The target was the flavoprotein MioC from Vibrio.

Target sequence: MIHIITGSTLGGAEYVGDHLSDLLVEQGLETTIHNQPDLADIPAQGTWLVITSTHGAGEYPDNIQPFIAALQSTPPRMSEVKFAVVGIGDSSYDTFCAAGKHAYHYLRILVAHH

Starting binder: NNDDKEWKRLIIRLLRKHLKKAIEEAKAAGKPLKIRLEVRFFSVKLGEEEQVYRFEPDGEEEVQ

The two are predicted to dock like this:
Amino acid sequence: MIHIITGSTLGGAEYVGDHLSDLLVEQGLETTIHNQPDLADIPAQGTWLVITSTHGAGEYPDNIQPFIAALQSTPPRMSEVKFAVVGIGDSSYDTFCAAGKHAYHYLRILVAHH
Amino acid sequence: NNDDKEWKRLIIRLLRKHLKKAIEEAKAAGKPLKIRLEVRFFSVKLGEEEQVYRFEPDGEEEVQ
Repeated sequence: MIHIITGSTLGGAEYVGDHLSDLLVEQGLETTIHNQPDLADIPAQGTWLVITSTHGAGEYPDNIQPFIAALQSTPPRMSEVKFAVVGIGDSSYDTFCAAGKHAYHYLRILVAHH
Repeated sequence: NNDDKEWKRLIIRLLRKHLKKAIEEAKAAGKPLKIRLEVRFFSVKLGEEEQVYRFEPDGEEEVQ
């Protein structure tokens, strides 16, 4: 099972997530899309594909912020999770993909500490 | 770890296919696509910073 977890202000990550889900299904894989992700609803197993843009001065978009906050305050056991992070942005901004970079770094720590 | 490499290659291939389609759709609508993607994978075997793939509207990619 691949959990597609998105965060964006203008729907960009949702568009990427929807299209990538279609392509993954064509490859014979099962997917679930979480466009308003709630950590309590996402099993800490299988594959997490996090797709997020960056809001403001390097912050998470509002729709993924509660998911990130829950990970930071009540981290689940992540030893069985494989993950990838897709950052979306324009490289001309100083905060390009800052949210994606932070998410990757934190998830890596959680997987390593299981 | 062959399973991790195959999974990473699959995701990169599918993201490239997505970007190609998005670029074609933006051109058809008369609007340039300005979105760039960075993909990071965790690599336990290397114990290093992630492999970073950057995708731009003209199909350029880069590994760090």

All structures and outcomes below were computed predictions, with no assay behind them.

## Round 1

Ala22Glu changed the binder's helix and Val44Lys a loop, where neither original residue had steady contact with the target. With these mutations, the binder was predicted to bind more strongly. Glu22 lay against target Tyr15, while Lys44 grazed target Ser79, Val111 and His114. The longer side chains probably extended the interface at both ends. This design became the template.

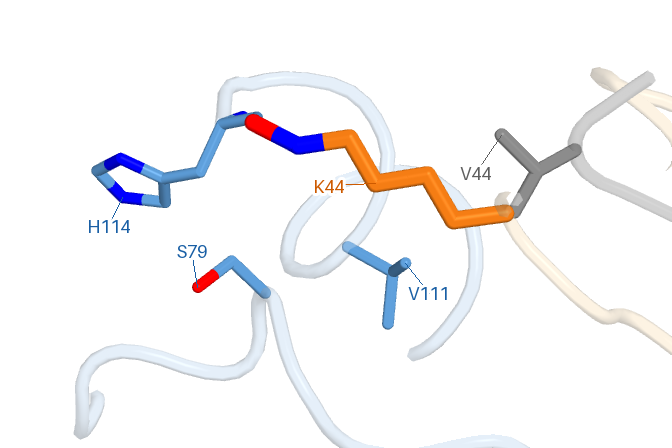
Val44Lys near target Ser79, Val111 and His114, with the old binder overlaid on the new pose (old side chain gray, new orange, target residues blue). Throughout, dashed lines are the polar contacts of just the one model drawn; the text follows the consensus of the predictions, so the two can differ.

## Round 2

Glu38Trp and Arg40Phe put aromatics on the binder's first strand. Glu38 had touched target Phe96 and Cys97, and Arg40 target Lys101 and Tyr104. The pair impaired predicted binding. Both rings kept those partners, but the binder's helix lost contacts with target Tyr15 and His19. The bulk may have shifted the binder. The template stayed.

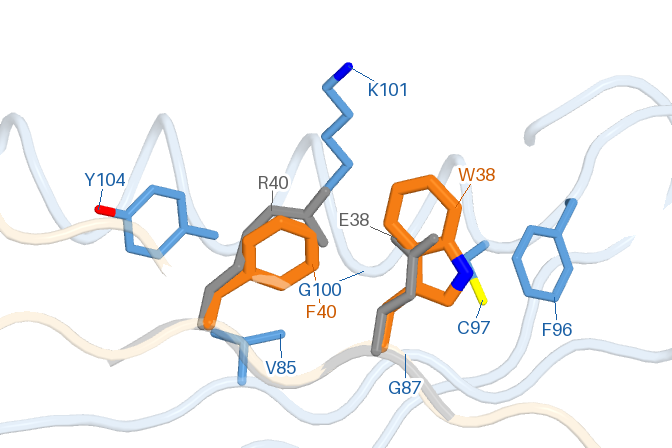
Arg40Phe and Glu38Trp with target Phe96, Cys97, Lys101 and Tyr104.

## Round 3

Ile23Val, Glu25Lys, Phe42Gly and Lys45Arg came together. Glu25 had hydrogen-bonded to target Tyr15, and Phe42 had rested on target Phe83, Arg108 and Val111; the others had no steady partners. Predicted affinity improved over the template. Gly42 kept only its backbone bond to Phe83, while Glu22 joined Lys25 in bonding to Tyr15. Removing the ring perhaps let the binder settle, though no mutation was isolated. All four were carried forward.

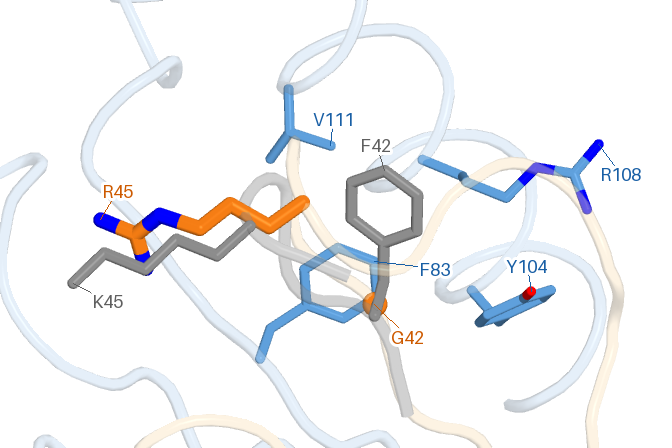
Phe42Gly and Lys45Arg with target Phe83, Tyr104, Arg108 and Val111.

## Round 4

Glu22Ala, Gly42Phe and Lys44Val restored starting residues, alongside Pro32Lys at a noncontacting loop position. Glu22 had bonded to target Tyr15, Gly42 to the target's Phe83 backbone, and Lys44 had brushed target Val111. The set appeared strongly unfavorable to modelled binding and was dropped. Phe42 regained its packing but lost the backbone bond, and both hydrogen bonds to Tyr15 vanished, a plausible source of the decline.

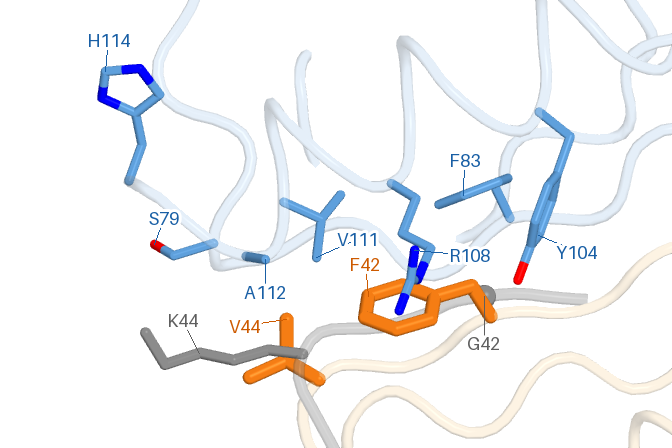
Gly42Phe and Lys44Val with target Ser79, Phe83, Arg108 and Val111.

## Round 5

Asp4Glu, Leu14Tyr, Glu22Arg and Phe41Ile replaced residues touching, respectively, target Lys82 (faintly), Leu23 and Leu24, Tyr15, and Ala84. So mutated, the binder was expected to bind far less strongly. Glu4 and Arg22 had no steady partners, Ile41 still met Ala84, and Tyr14 left Leu24 while reaching target Val16, His19 and Leu20. Tyrosine may have been too large between the helices. Nothing was kept.

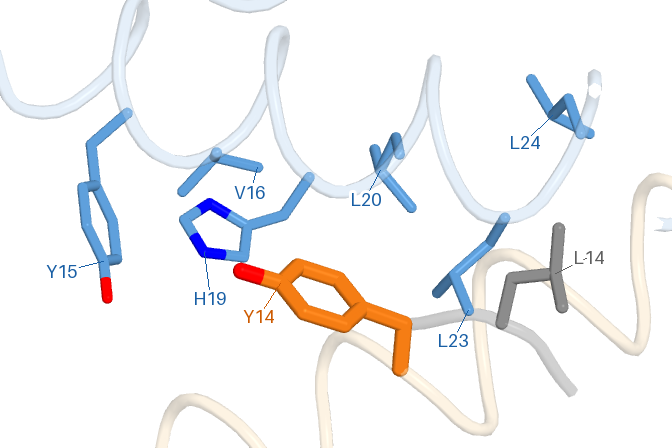
Leu14Tyr with target Val16, His19, Leu20, Leu23 and Leu24.

## Round 6

The mutations were Asp3Glu, Val39Met, Arg40Val and Glu50Asp. Asp3 had skimmed target Lys82, Val39 had sat on target Val86, and Arg40 and Glu50 had shared target Tyr104. Together they severely impaired predicted binding and were discarded. The complex could not be modelled reliably, so contacts offered no explanation.

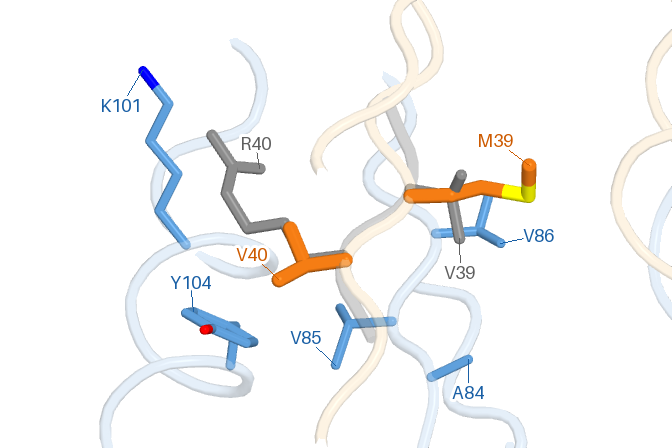
Arg40Val and Val39Met with target Val85, Val86, Lys101 and Tyr104.

## Round 7

Asp3Pro, Leu37Phe, Glu38Asp and Gly42Phe followed. Asp3 had lain near target Lys82, Leu37 on target Ile88, and Glu38 on target Phe96 and Cys97; Gly42 had offered only backbone pairing. Computed affinity declined from the template, which was retained. Both phenylalanines added packing, but the shorter Asp38 lost Phe96 and Cys97. That loss, or aspartate's poor fit to strands, may have outweighed the gains.

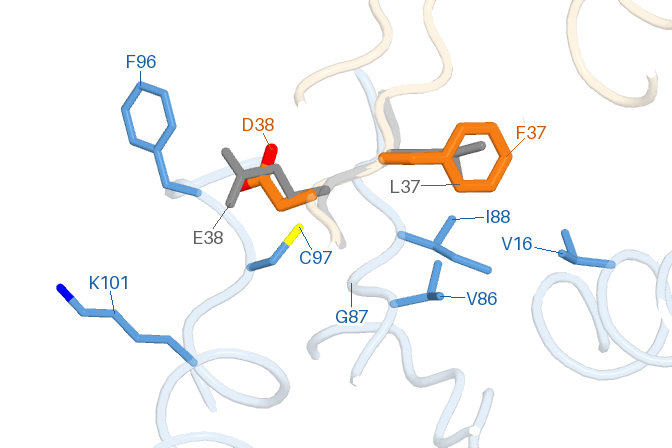
Glu38Asp and Leu37Phe with target Val16, Val86, Ile88, Phe96 and Cys97.

## Round 8

His18Asn and Ser43Val altered the helix and a loop. His18 had nestled among target Tyr15, Val16 and His19, hydrogen-bonding to the last, and Ser43 had touched target Lys82. The pair seemed highly unfavorable in the prediction and was set aside. Asn18 merely touched His19, and Val43 met target Arg108 instead of Lys82. Asparagine probably could not match a ring that both packed and bonded.

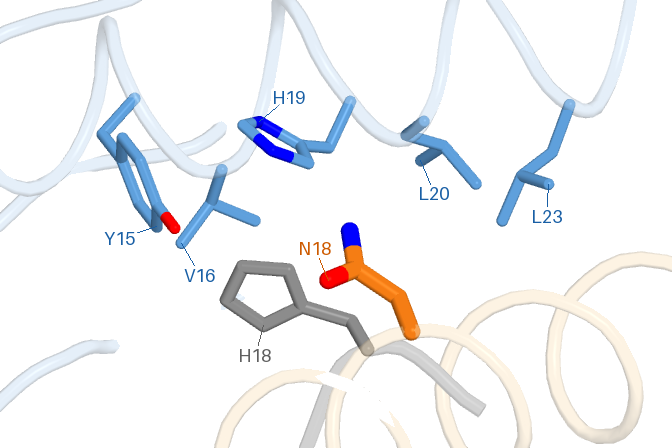
His18Asn with target Tyr15, Val16 and His19.

## Round 9

Asn2Leu replaced a residue without steady contact. Arg36Ile replaced one that paired with the backbone of target Gly89 and leaned on target Ser91 and Phe96. The resulting binder was predicted to hold the target more tightly. Leu2 gained a backbone hydrogen bond to target Lys82, Ile36 kept arginine's contacts, and binder Ile35 reached target Ile88. Isoleucine's preference for strands may have steadied the pairing. Both mutations entered the template.

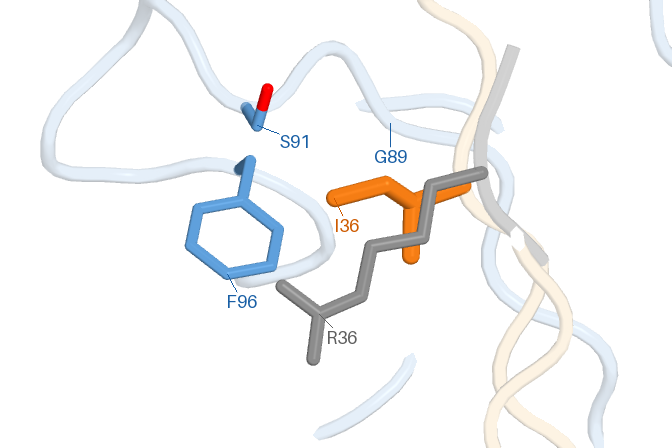
Arg36Ile with target Gly89, Ser91 and Phe96.

## Round 10

Phe41Met alone changed the strand residue covering target Ala84. It weakened predicted binding and was not adopted. Met41 still touched Ala84, so the contacts did not explain the result; a rigid ring may cover the small alanine better than a flexible chain.

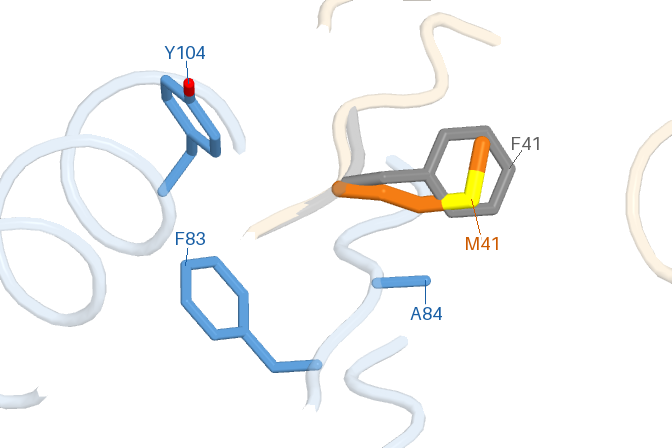
Phe41Met with target Phe83, Ala84 and Tyr104.

## Round 11

Glu38Ile was also tested alone. Glu38 had paired with the backbone of target Gly87 and touched target Cys97. Modelled affinity rose above the template's. Ile38 kept both contacts, binder Lys34 gained a hydrogen bond to target Ser91, and binder Ile36 reached target Asp90 and Thr95. A nonpolar, beta-branched side chain likely suited both the strand and the neighboring cysteine. This became the template.

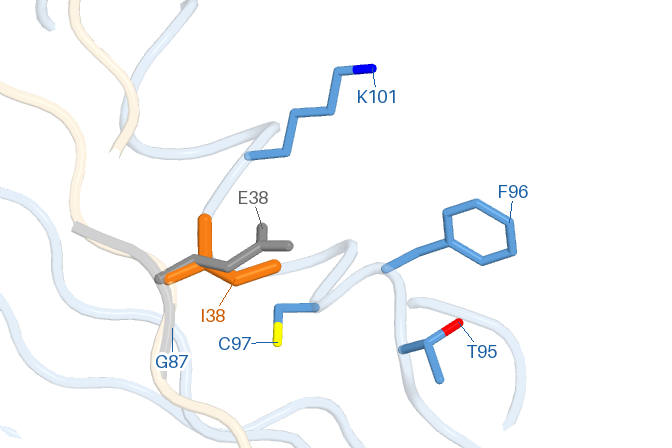
Glu38Ile with target Gly87, Thr95, Phe96 and Cys97.

## Round 12

Arg40Gln and Phe41Asp replaced the strand residues lying on target Lys101 and Tyr104, and on target Ala84, respectively. They appeared very unfavorable to computed binding and were dropped. No dependable binding arrangement emerged. Burying a charge beside Ala84 would probably be costly, though the glutamine could share the blame.

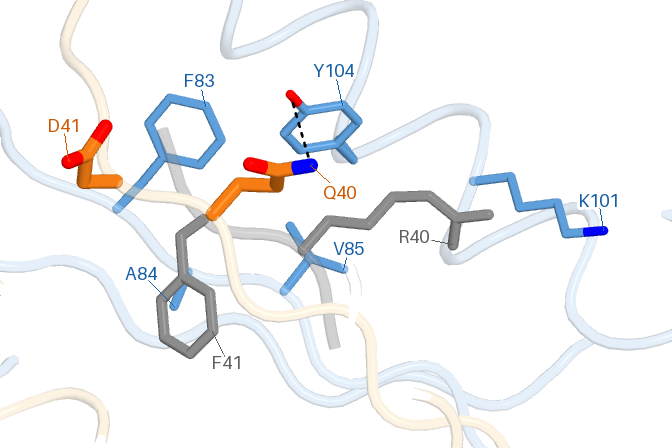
Arg40Gln and Phe41Asp with target Ala84, Val85, Lys101 and Tyr104.

## Round 13

Lys17Leu, Lys21Glu and Glu22Ala changed helix residues facing target Leu23, His19 and Tyr15, respectively. Ile36Arg changed the strand residue spanning target Gly89, Asp90, Ser91 and Thr95. This binder was predicted to bind much more weakly. Glu21 gained a hydrogen bond to His19, but Leu17 scarcely reached Leu23, Ala22 lost Tyr15, and Arg36 packed only against Ser91. The losses probably added up, and the template stood.

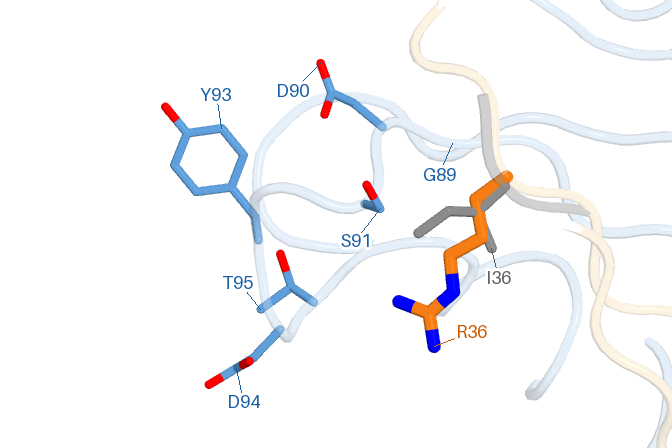
Ile36Arg with target Gly89, Asp90, Ser91 and Thr95.

## Round 14

Trp7Leu and Glu50Gln came next. Trp7, in the helix, had covered target Ile2, Thr47, Lys82 and Ala84, while Glu50 had touched target Tyr104. The mutations sharply reduced predicted binding and were discarded. Leu7 reached only Thr47, and Gln50 had no steady partner. Leucine was likely too small to fill the indole's place.

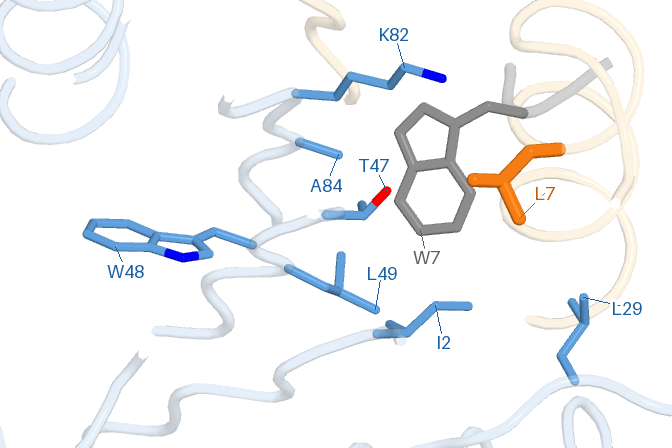
Trp7Leu with target Ile2, Thr47, Lys82 and Ala84.

## Round 15

Glu22Ala, Lys25Glu, Ile38Glu and Gly42Phe all restored starting residues. Glu22 and Lys25 had bonded to target Tyr15, Ile38 had met target Cys97, and Gly42 had paired with target Phe83. Expected affinity fell far below that of the template, which remained. Ala22 lost Tyr15 and binder Lys34 lost its bonds to target Ser91, although Phe42 added packing. Ile38Glu probably contributed, since it undid the gain isolated in round 11.

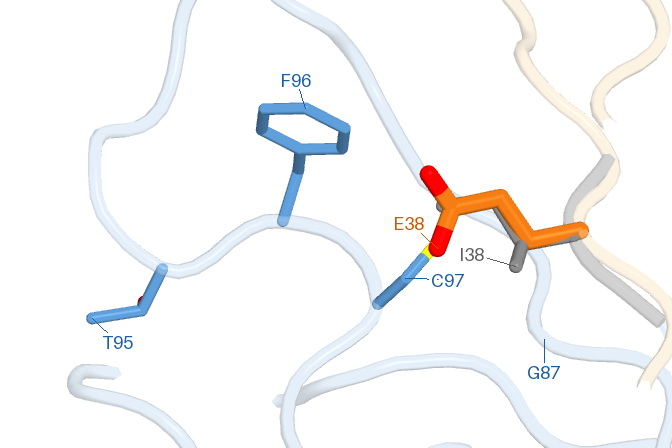
Ile38Glu with target Gly87, Thr95, Phe96 and Cys97.

## Round 16

Leu14Ile changed the helix residue against target Leu23 and Leu24, and Arg40Glu the strand residue against target Lys101 and Tyr104. The pair seemed strongly unfavorable to predicted binding and was not kept. Ile14 added target Leu20, but Glu40 lost Lys101 despite their opposite charges, and binder Lys17 and Lys21 lost their contacts. Arginine's reach may have mattered more than its charge, or beta-branching may have disturbed the helix.

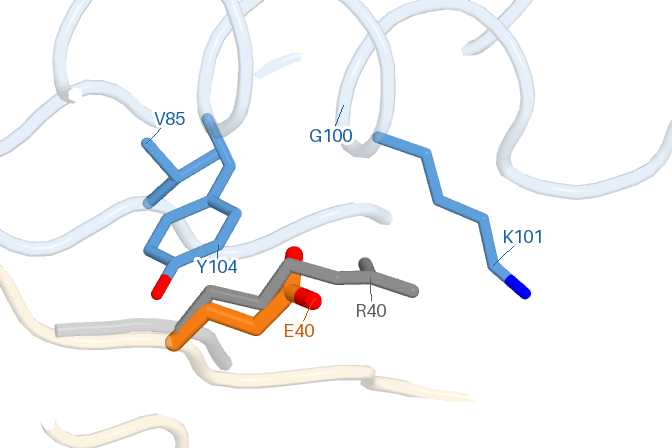
Arg40Glu with target Val85, Lys101 and Tyr104.

## What MioC asked of a binder

The best design came from round 11 and carried the mutations of rounds 1, 3, 9 and 11. It was predicted to bind far better than the start, with a confidently modelled interface.

Final binder: NLDDKEWKRLIIRLLRKHLKKEVEKAKAAGKPLKIILIVRFGSKRLGEEEQVYRFEPDGEEEVQ

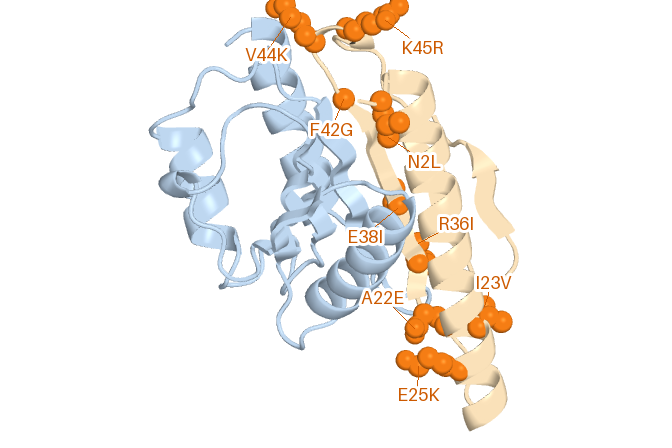
The final complex, with the target pale blue, the binder pale orange and side chains differing from the start as orange spheres.

The predictions favored a binder strand pairing with the target's backbone at Phe83, Val85, Gly87 and Gly89. Along it, they preferred isoleucine at 36 and 38, a long arginine at 40 across target Lys101 and Tyr104, phenylalanine at 41 over target Ala84, and glycine at 42. On the binder's helix, they favored a large aromatic at 7, leucine at 14 against target Leu23 and Leu24, and histidine at 18 beside target His19, with Glu22 and Lys25 hydrogen-bonding to target Tyr15.

The predictions argued against shrinking binder Trp7 or His18, replacing Arg40 or Phe41, putting acids or tryptophan at 38, and losing Glu22. Extra contacts, such as those of Phe42, did not ensure better predicted binding. Only Glu38Ile and Phe41Met were tested singly, so the other preferences remained inferences from combined mutations.